# A minibinder against an SMI1/KNR4 family protein

The starting design is a 63-residue minibinder with two helices, and modelling finds no dependable way to seat it on its target, an SMI1/KNR4 family protein from Flavobacteriaceae. Every structure and every effect on binding described here comes from computation, not from experiment.

Target sequence: MTAAEFKKEWKPDDFFGWTEFSPEQLKRTTLSVSTKDFLKGGFPENAAPFLSFGLGDFGGKFRTVSEYYNGYHSLGTDAGKYWVFGVDGAGNPICMDAGTNDRIVLLDHEDKFQLDSIINKNVAELARCLVAYKKINEQIRAEFGQRGIADAKYSPKHIAELQKAFQEINPDIFTESDFWRDSIDDLLQNC

Starting binder: MKKSKKMIKKYVHHLQRILNRLARKLEELAKNGKSPDDPKYQKVLEKYKEFAEIAQDLLDKLR

Predicted starting complex, target first:
């Protein structure tokens, strides 16, 4: 999936926003060319499940965990390689790990920003997974409104469709991504 | 209870972030001369009210 295809499939609206990362913002990072080129096309400011993206909460600049969370006595050894570009609903930073080919990770802000989970192997795979989740949520909203999302009205059929979509993106996703495995388990627990 | 309190707290915090964004958008519209009667202002306000109501209902479940 290209960045242009991602934006077209996402169909950004005027209310929840689409953030773009400028060449000037990306220049200071140690991210790969392919990651920077993808991010120049932009990212949704809000996405299921409970994720937010953009630099608005981070002073408009890409910063590493060590730069932004300057309690470095409590930080893990990889904090200088984690480039923050988002946050989850619990306040945990979503980072691109320059030490492992820009894989997408979630860090635990309550446990010295240590690795909580691996989300995706790169930003393009993350984008595909976010689109898949959005499509399931569109079905829930069509049947139950936004209240359906809040009440977690996912049927076993919805969850199976999402699992299938994730496995079509990456057949090994539930081995490689404890984040997406746990996300599916959370949906099943509420079903 | 099918939904854990941990998941409810996570969604409430996410909704609070959305509400803060919508509130900033309302402030921005007001600074640009849009009155509360303006259709663009009203559309953002409607979304704000919808999410605020959901957030309040979820907070009530935590109590």
């Amino acid at each position: 999936m290209t960045a242009a295809e991602f934006k077209k499939e996402w169909k950004p609206d005027d209310f929840f926003g689409w953030t773009e990362f400028s060449p000037e913002q990306l220049k200071r990072t140690t991210l790969s060319v392919s990651t920077k080129d993808f991010l120049k096309g932009g990212f949704p400011e809000n996405a299921a499940p409970f994720l937010s993206f953009g630099l608005g909460d981070f002073g408009g600049k890409f910063r590493t965990v060590s730069e932004y969370y300057n309690g470095y006595h409590s930080l893990g050894t990889d904090a200088g390689k984690y480039w923050v570009f988002g946050v989850d609903g619990a306040g945990n930073p979503i980072c691109m790990d320059a030490g492992t080919n820009d894989r997408i990770v979630l860090l635990d802000h309550e446990d010295k920003f240590q690795l909580d989970s691996i989300i995706n192997k790169n930003v393009a795979e993350l984008a595909r997974c976010l689109v898949a989740y959005k499509k399931i949520n569109e079905q829930i909203r069509a049947e139950f409104g936004q209240r359906g999302i809040a009440d977690a009205k996912y049927s076993p059929k919805h969850i199976a469709e999402l699992q299938k979509a994730f496995q079509e993106i990456n057949p090994d996703i539930f081995t490689e991504s404890d984040f997406w495995r746990d996300s599916i388990d959370d949906l099943l627990q509420n079903c | 209870m099918k939904k854990s309190k941990k998941m409810i707290k996570k969604y409430v915090h996410h909704l609070q972030r959305i509400l803060n964004r919508l509130a900033r958008k309302l402030e921005e519209l007001a600074k640009n001369g849009k009155s509360p009667d303006d259709p663009k202002y009203q559309k953002v306000l409607e979304k704000y009210k919808e999410f605020a109501e959901i957030a309040q209902d979820l907070l009530d479940k935590l109590r």

Each mutant carries one edit to the binder and is compared with the reference, the best design up to that point.

## The two helices

Would you expect I54V to be a gain or a loss for binding?

A loss, by the prediction, so the starting design remains the reference. The edit shortens a branched, hydrophobic side chain in helix 2 by one carbon. Neither design settles reliably on the target, so no particular contact can be blamed.

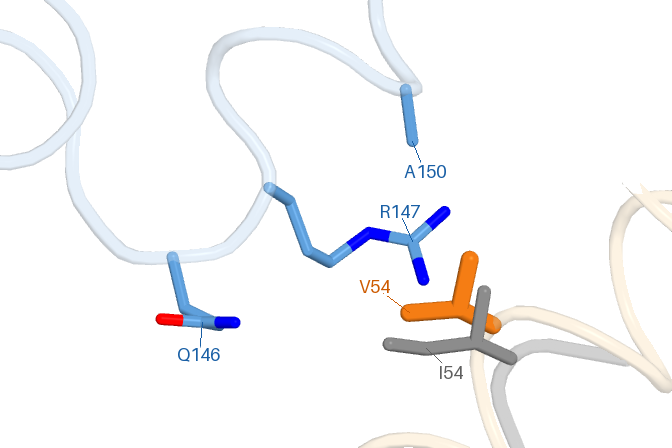
I54V, with the old side chain in gray, the new one in orange, and target residues Q146, R147 and A150 in blue. Each close-up shows one of several predicted models, with close polar atoms joined by dashes; some don't hold up in repeat predictions, and the text doesn't count them.

What is the expected outcome of I18F?

Binding is probably unchanged, and I18 stays. A larger aromatic ring replaces an aliphatic side chain in helix 1, but the binder's placement is uncertain with either.

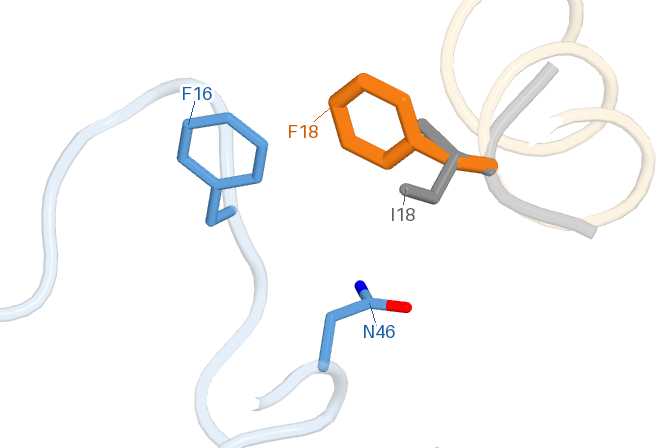
I18F, shown with target residues F16 and N46.

If a colleague asks how I54R compares with the reference, what should I say?

That it is predicted to bind more poorly, and is not kept. Arginine puts a long, charged side chain at this hydrophobic position in helix 2. Since valine also loses ground, both the size and the nonpolar character of isoleucine may matter, though there is no trustworthy interface to confirm it.

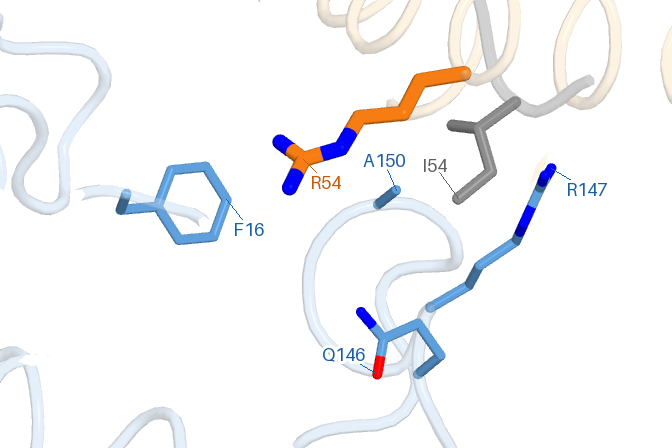
I54R, shown with target residues F16, Q146, R147 and A150.

Does the binder hold the target better or worse with R21L?

About the same, as modelled, so R21 remains. Leucine removes a positive charge and its hydrogen bond donors from helix 1. Both designs lack a well-defined binding mode, so the tie says little about what arginine can offer.

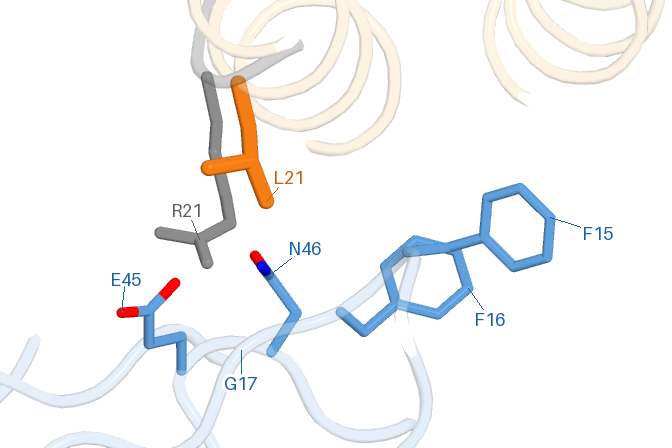
R21L, shown with target residues F15, F16, G17, E45 and N46.

Any change in binding from K25R?

Neither benefit nor harm is predicted, and K25 is retained. This helix 1 edit keeps the positive charge while spreading it over a broader group. How the binder sits is still unresolved.

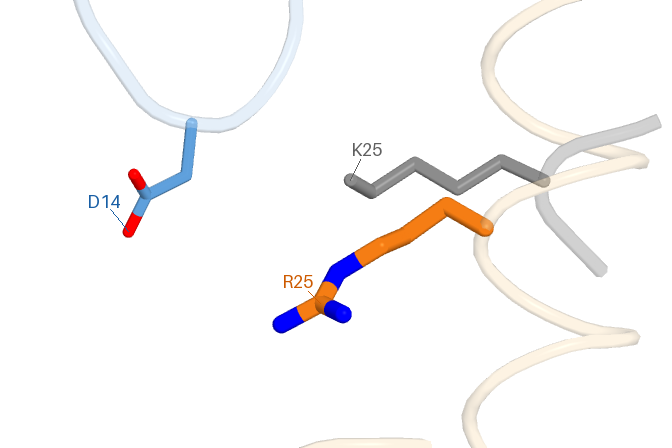
K25R, shown with target residue D14.

What is the verdict on E50K?

Detrimental to predicted binding, so the edit is dropped. It turns a negative charge in helix 2 into a positive one, on a binder already rich in lysine. The cause could be electrostatic, but there are no reliable contacts to check that against.

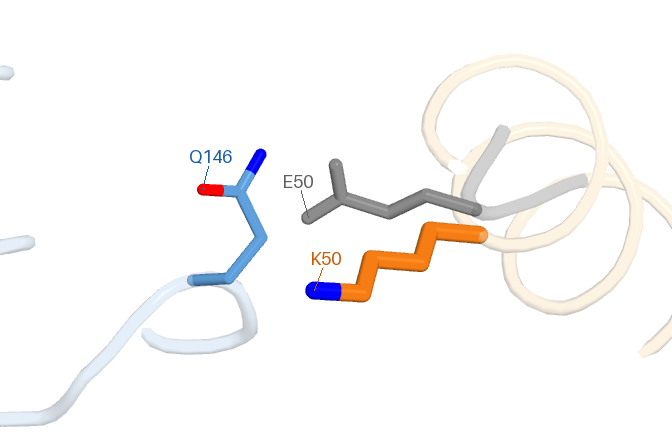
E50K, shown with target residue Q146.

Would you call I18V a gain or a loss?

Seemingly neither: the computed result is a wash, and the reference stands. This helix 1 position has now taken a smaller and a larger hydrophobic side chain, and neither gives the binder a definite seat.

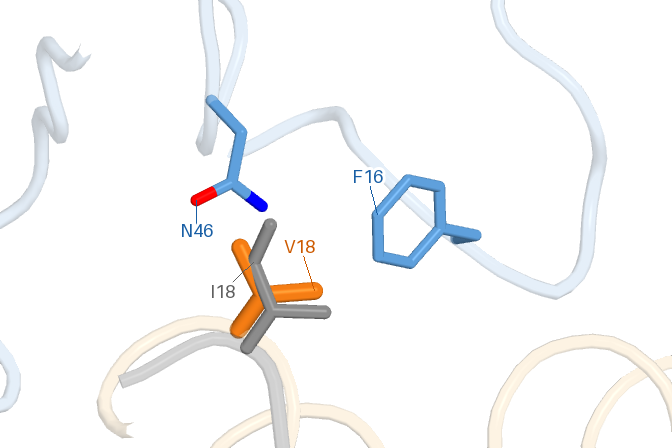
I18V, shown with target residues F16 and N46.

## The N-terminal loop and the middle of helix 1

What is K3Y expected to do to binding?

It is predicted to improve binding greatly, and this mutant becomes the reference. With lysine in this loop ahead of helix 1, the binder has no clear placement. With tyrosine it has one, in which Y3 hydrogen bonds to the backbone of target I149 and rests against target A152. A plausible reading is that a rigid ring bearing a hydrogen bond donor anchors this end of the binder as a flexible lysine cannot.

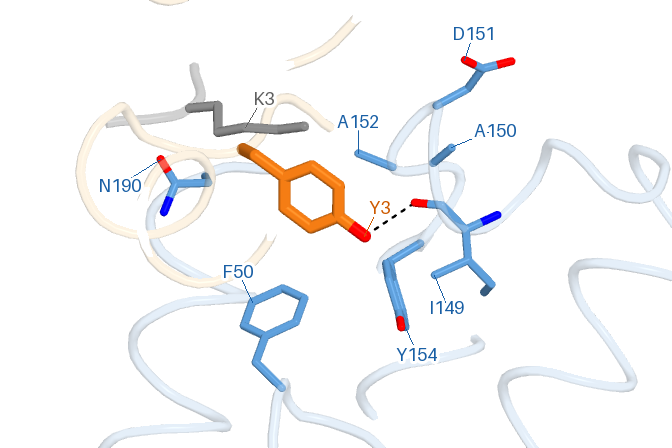
K3Y, shown with target residues including F50, I149, A150, A152 and Y154.

A colleague is curious about R17Y; how does it compare with the reference?

It is predicted to bind far more poorly, and is discarded. In the reference, R17 in helix 1 lies against target V87, while tyrosine touches both V87 and target D57. Elsewhere, binder M1 loses a backbone hydrogen bond to target A152, and binder Y3 gains contact with target A150. The added packing does not compensate, perhaps because a neutral ring suits the neighborhood of the acidic D57 less than a positive charge does.

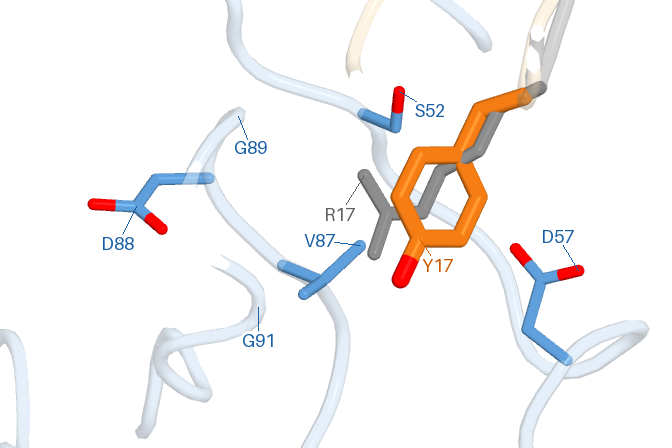
R17Y, shown with target residues including S52, D57, V87 and D88.

Does the binder do better or worse with H14W?

Better, according to the prediction, so W14 joins Y3 in the reference. Histidine at this helix 1 position contacts target N46, F50 and L51 and hydrogen bonds to target S52. Tryptophan keeps that packing, extends it to target F16, A47 and A48, and hydrogen bonds to the L51 backbone instead. The larger ring probably covers this mostly nonpolar patch more fully while still satisfying a polar partner.

The binder's N-terminus shifts too, which may contribute. Y3 gains a hydrogen bond to target Y154 and packing with target A150 and N190, while binder M1 lets go of target A152, Y154 and L187.

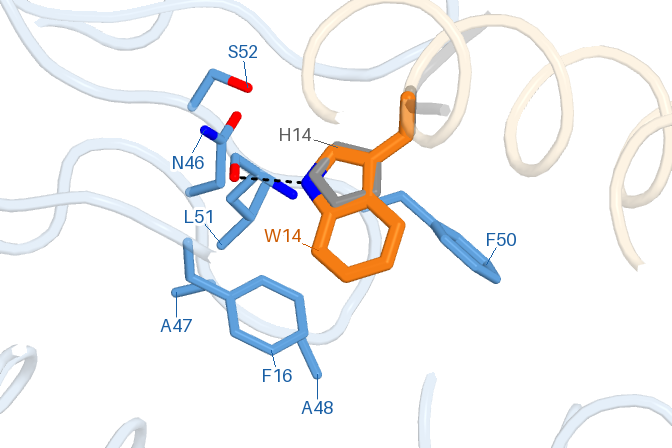
H14W, shown with target residues F16, N46, A47, A48, F50, L51 and S52.

## Charged side chains along the helices

Any effect on binding from E50F?

No benefit and no harm in the model, so E50 stays. The glutamate in helix 2 leans on target Q146, and phenylalanine reaches target R147 as well. Meanwhile binder M1 regains its contacts with target A152, Y154 and L187, and binder Y3 gives up those with A150, Y154 and N190. These changes may cancel, and the negative charge itself appears dispensable.

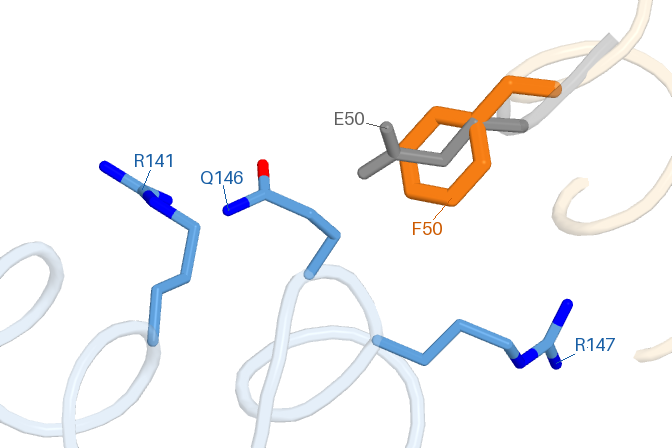
E50F, shown with target residues R141, Q146 and R147.

And the verdict on R17L?

Strongly detrimental to computed binding, so R17 is kept. In the current reference, this helix 1 arginine forms a salt bridge with target D57 and both touches and hydrogen bonds to target S52. Leucine can make neither polar interaction and only grazes target S52, V87 and D88.

Farther away, binder Y3 loses its hydrogen bond to target Y154, binder R21 loses one to the backbone of target D14, and binder W14 parts from target A48. A new hydrogen bond from binder E50 to target Q146 does not make up the difference. Together with R17Y, this suggests that the site calls for a long, positively charged side chain.

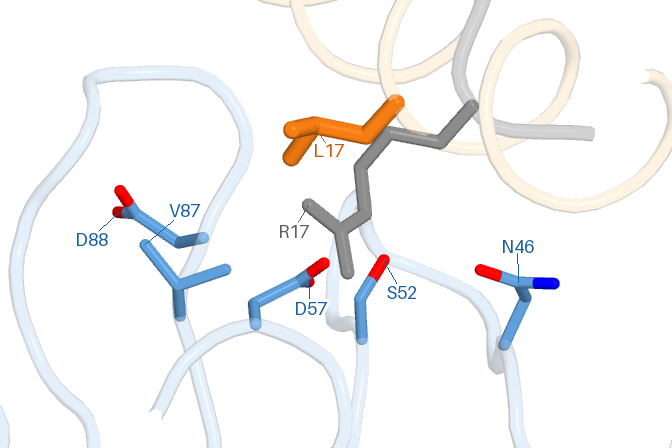
R17L, shown with target residues N46, S52, D57, V87 and D88.

In your view, is K25M a gain or a loss?

The prediction is a wash, and the edit is not carried forward. Methionine gives up the salt bridge between this helix 1 lysine and target D14 but still lies against that residue. The charge pair seems to add little, as is common for salt bridges open to water.

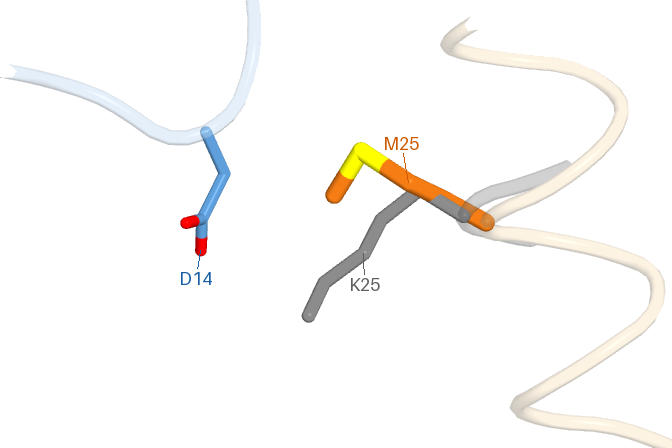
K25M, shown with target residue D14.

## Around the binder's N-terminus

What outcome is expected from M7V?

Predicted binding is essentially unchanged, so M7 remains. Early in helix 1, methionine spans target F50 and D186, whereas the shorter valine reaches only F50. The hydrophobic contact they share may be the more useful one.

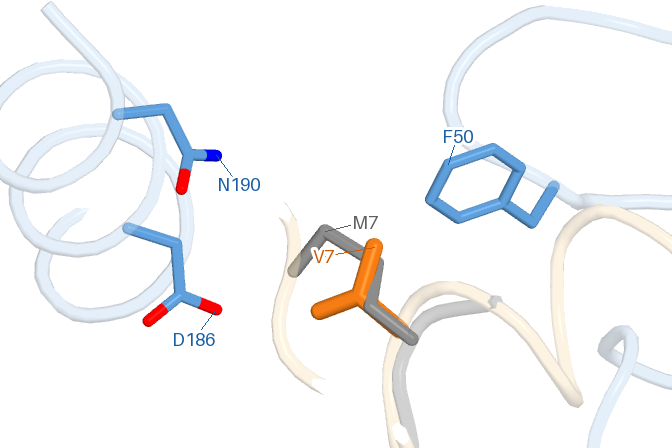
M7V, shown with target residues F50, D186 and N190.

What would you tell a colleague weighing Y3W against the reference?

That modelled binding is comparable, and Y3 stays. Tryptophan in this loop keeps the hydrogen bond to the backbone of target I149 and the contact with target N190. It trades tyrosine's bond to Y154 for one to the A150 backbone, and packs against target F50 and L187 instead of A150 and A152. Binder K10 also gains a salt bridge with target D88, while binder I54 loses touch with A150. Either hydrogen-bonding aromatic residue appears able to serve as the anchor.

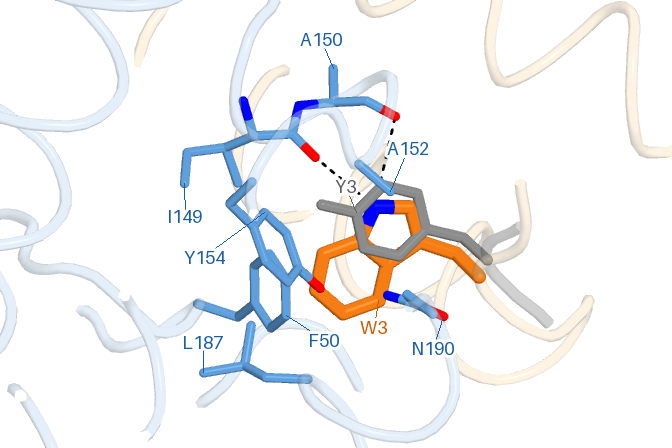
Y3W, shown with target residues F50, I149, A150, A152, Y154, L187 and N190.

## The whole interface

The best design carries K3Y and H14W. It is predicted to bind far better than the starting design, and its interface is modelled with confidence.

Final binder: MKYSKKMIKKYVHWLQRILNRLARKLEELAKNGKSPDDPKYQKVLEKYKEFAEIAQDLLDKLR

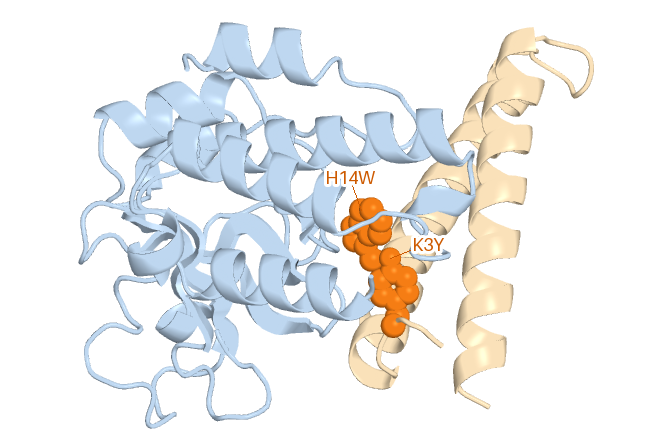
The final complex, with the target in pale blue, the binder in pale orange, and the side chains changed by K3Y and H14W as orange spheres.

The predictions favor three features in a binder for this target. Position 3 suits an aromatic hydrogen bond donor, tyrosine or tryptophan, that reaches the backbone of target I149. Position 14 suits a broad tryptophan ring against target F16, F50 and L51. Position 17 suits arginine, paired with target S52 and D57.

Around these, binder I18 and F51 meet target F16, binder I54 rests on target R147 and A150, and salt bridges join binder R21 to target E45 and binder D57 to target R147. Positions 7 and 25 tolerate the edits tried. So do 18 and 21, though they were varied only before the binder had a definite seat.

The predictions weigh most heavily against replacing R17 with a neutral side chain, whether aromatic or aliphatic. On the less certain evidence of unsettled complexes, they also disfavor lysine at binder position 50 and valine or arginine in place of I54.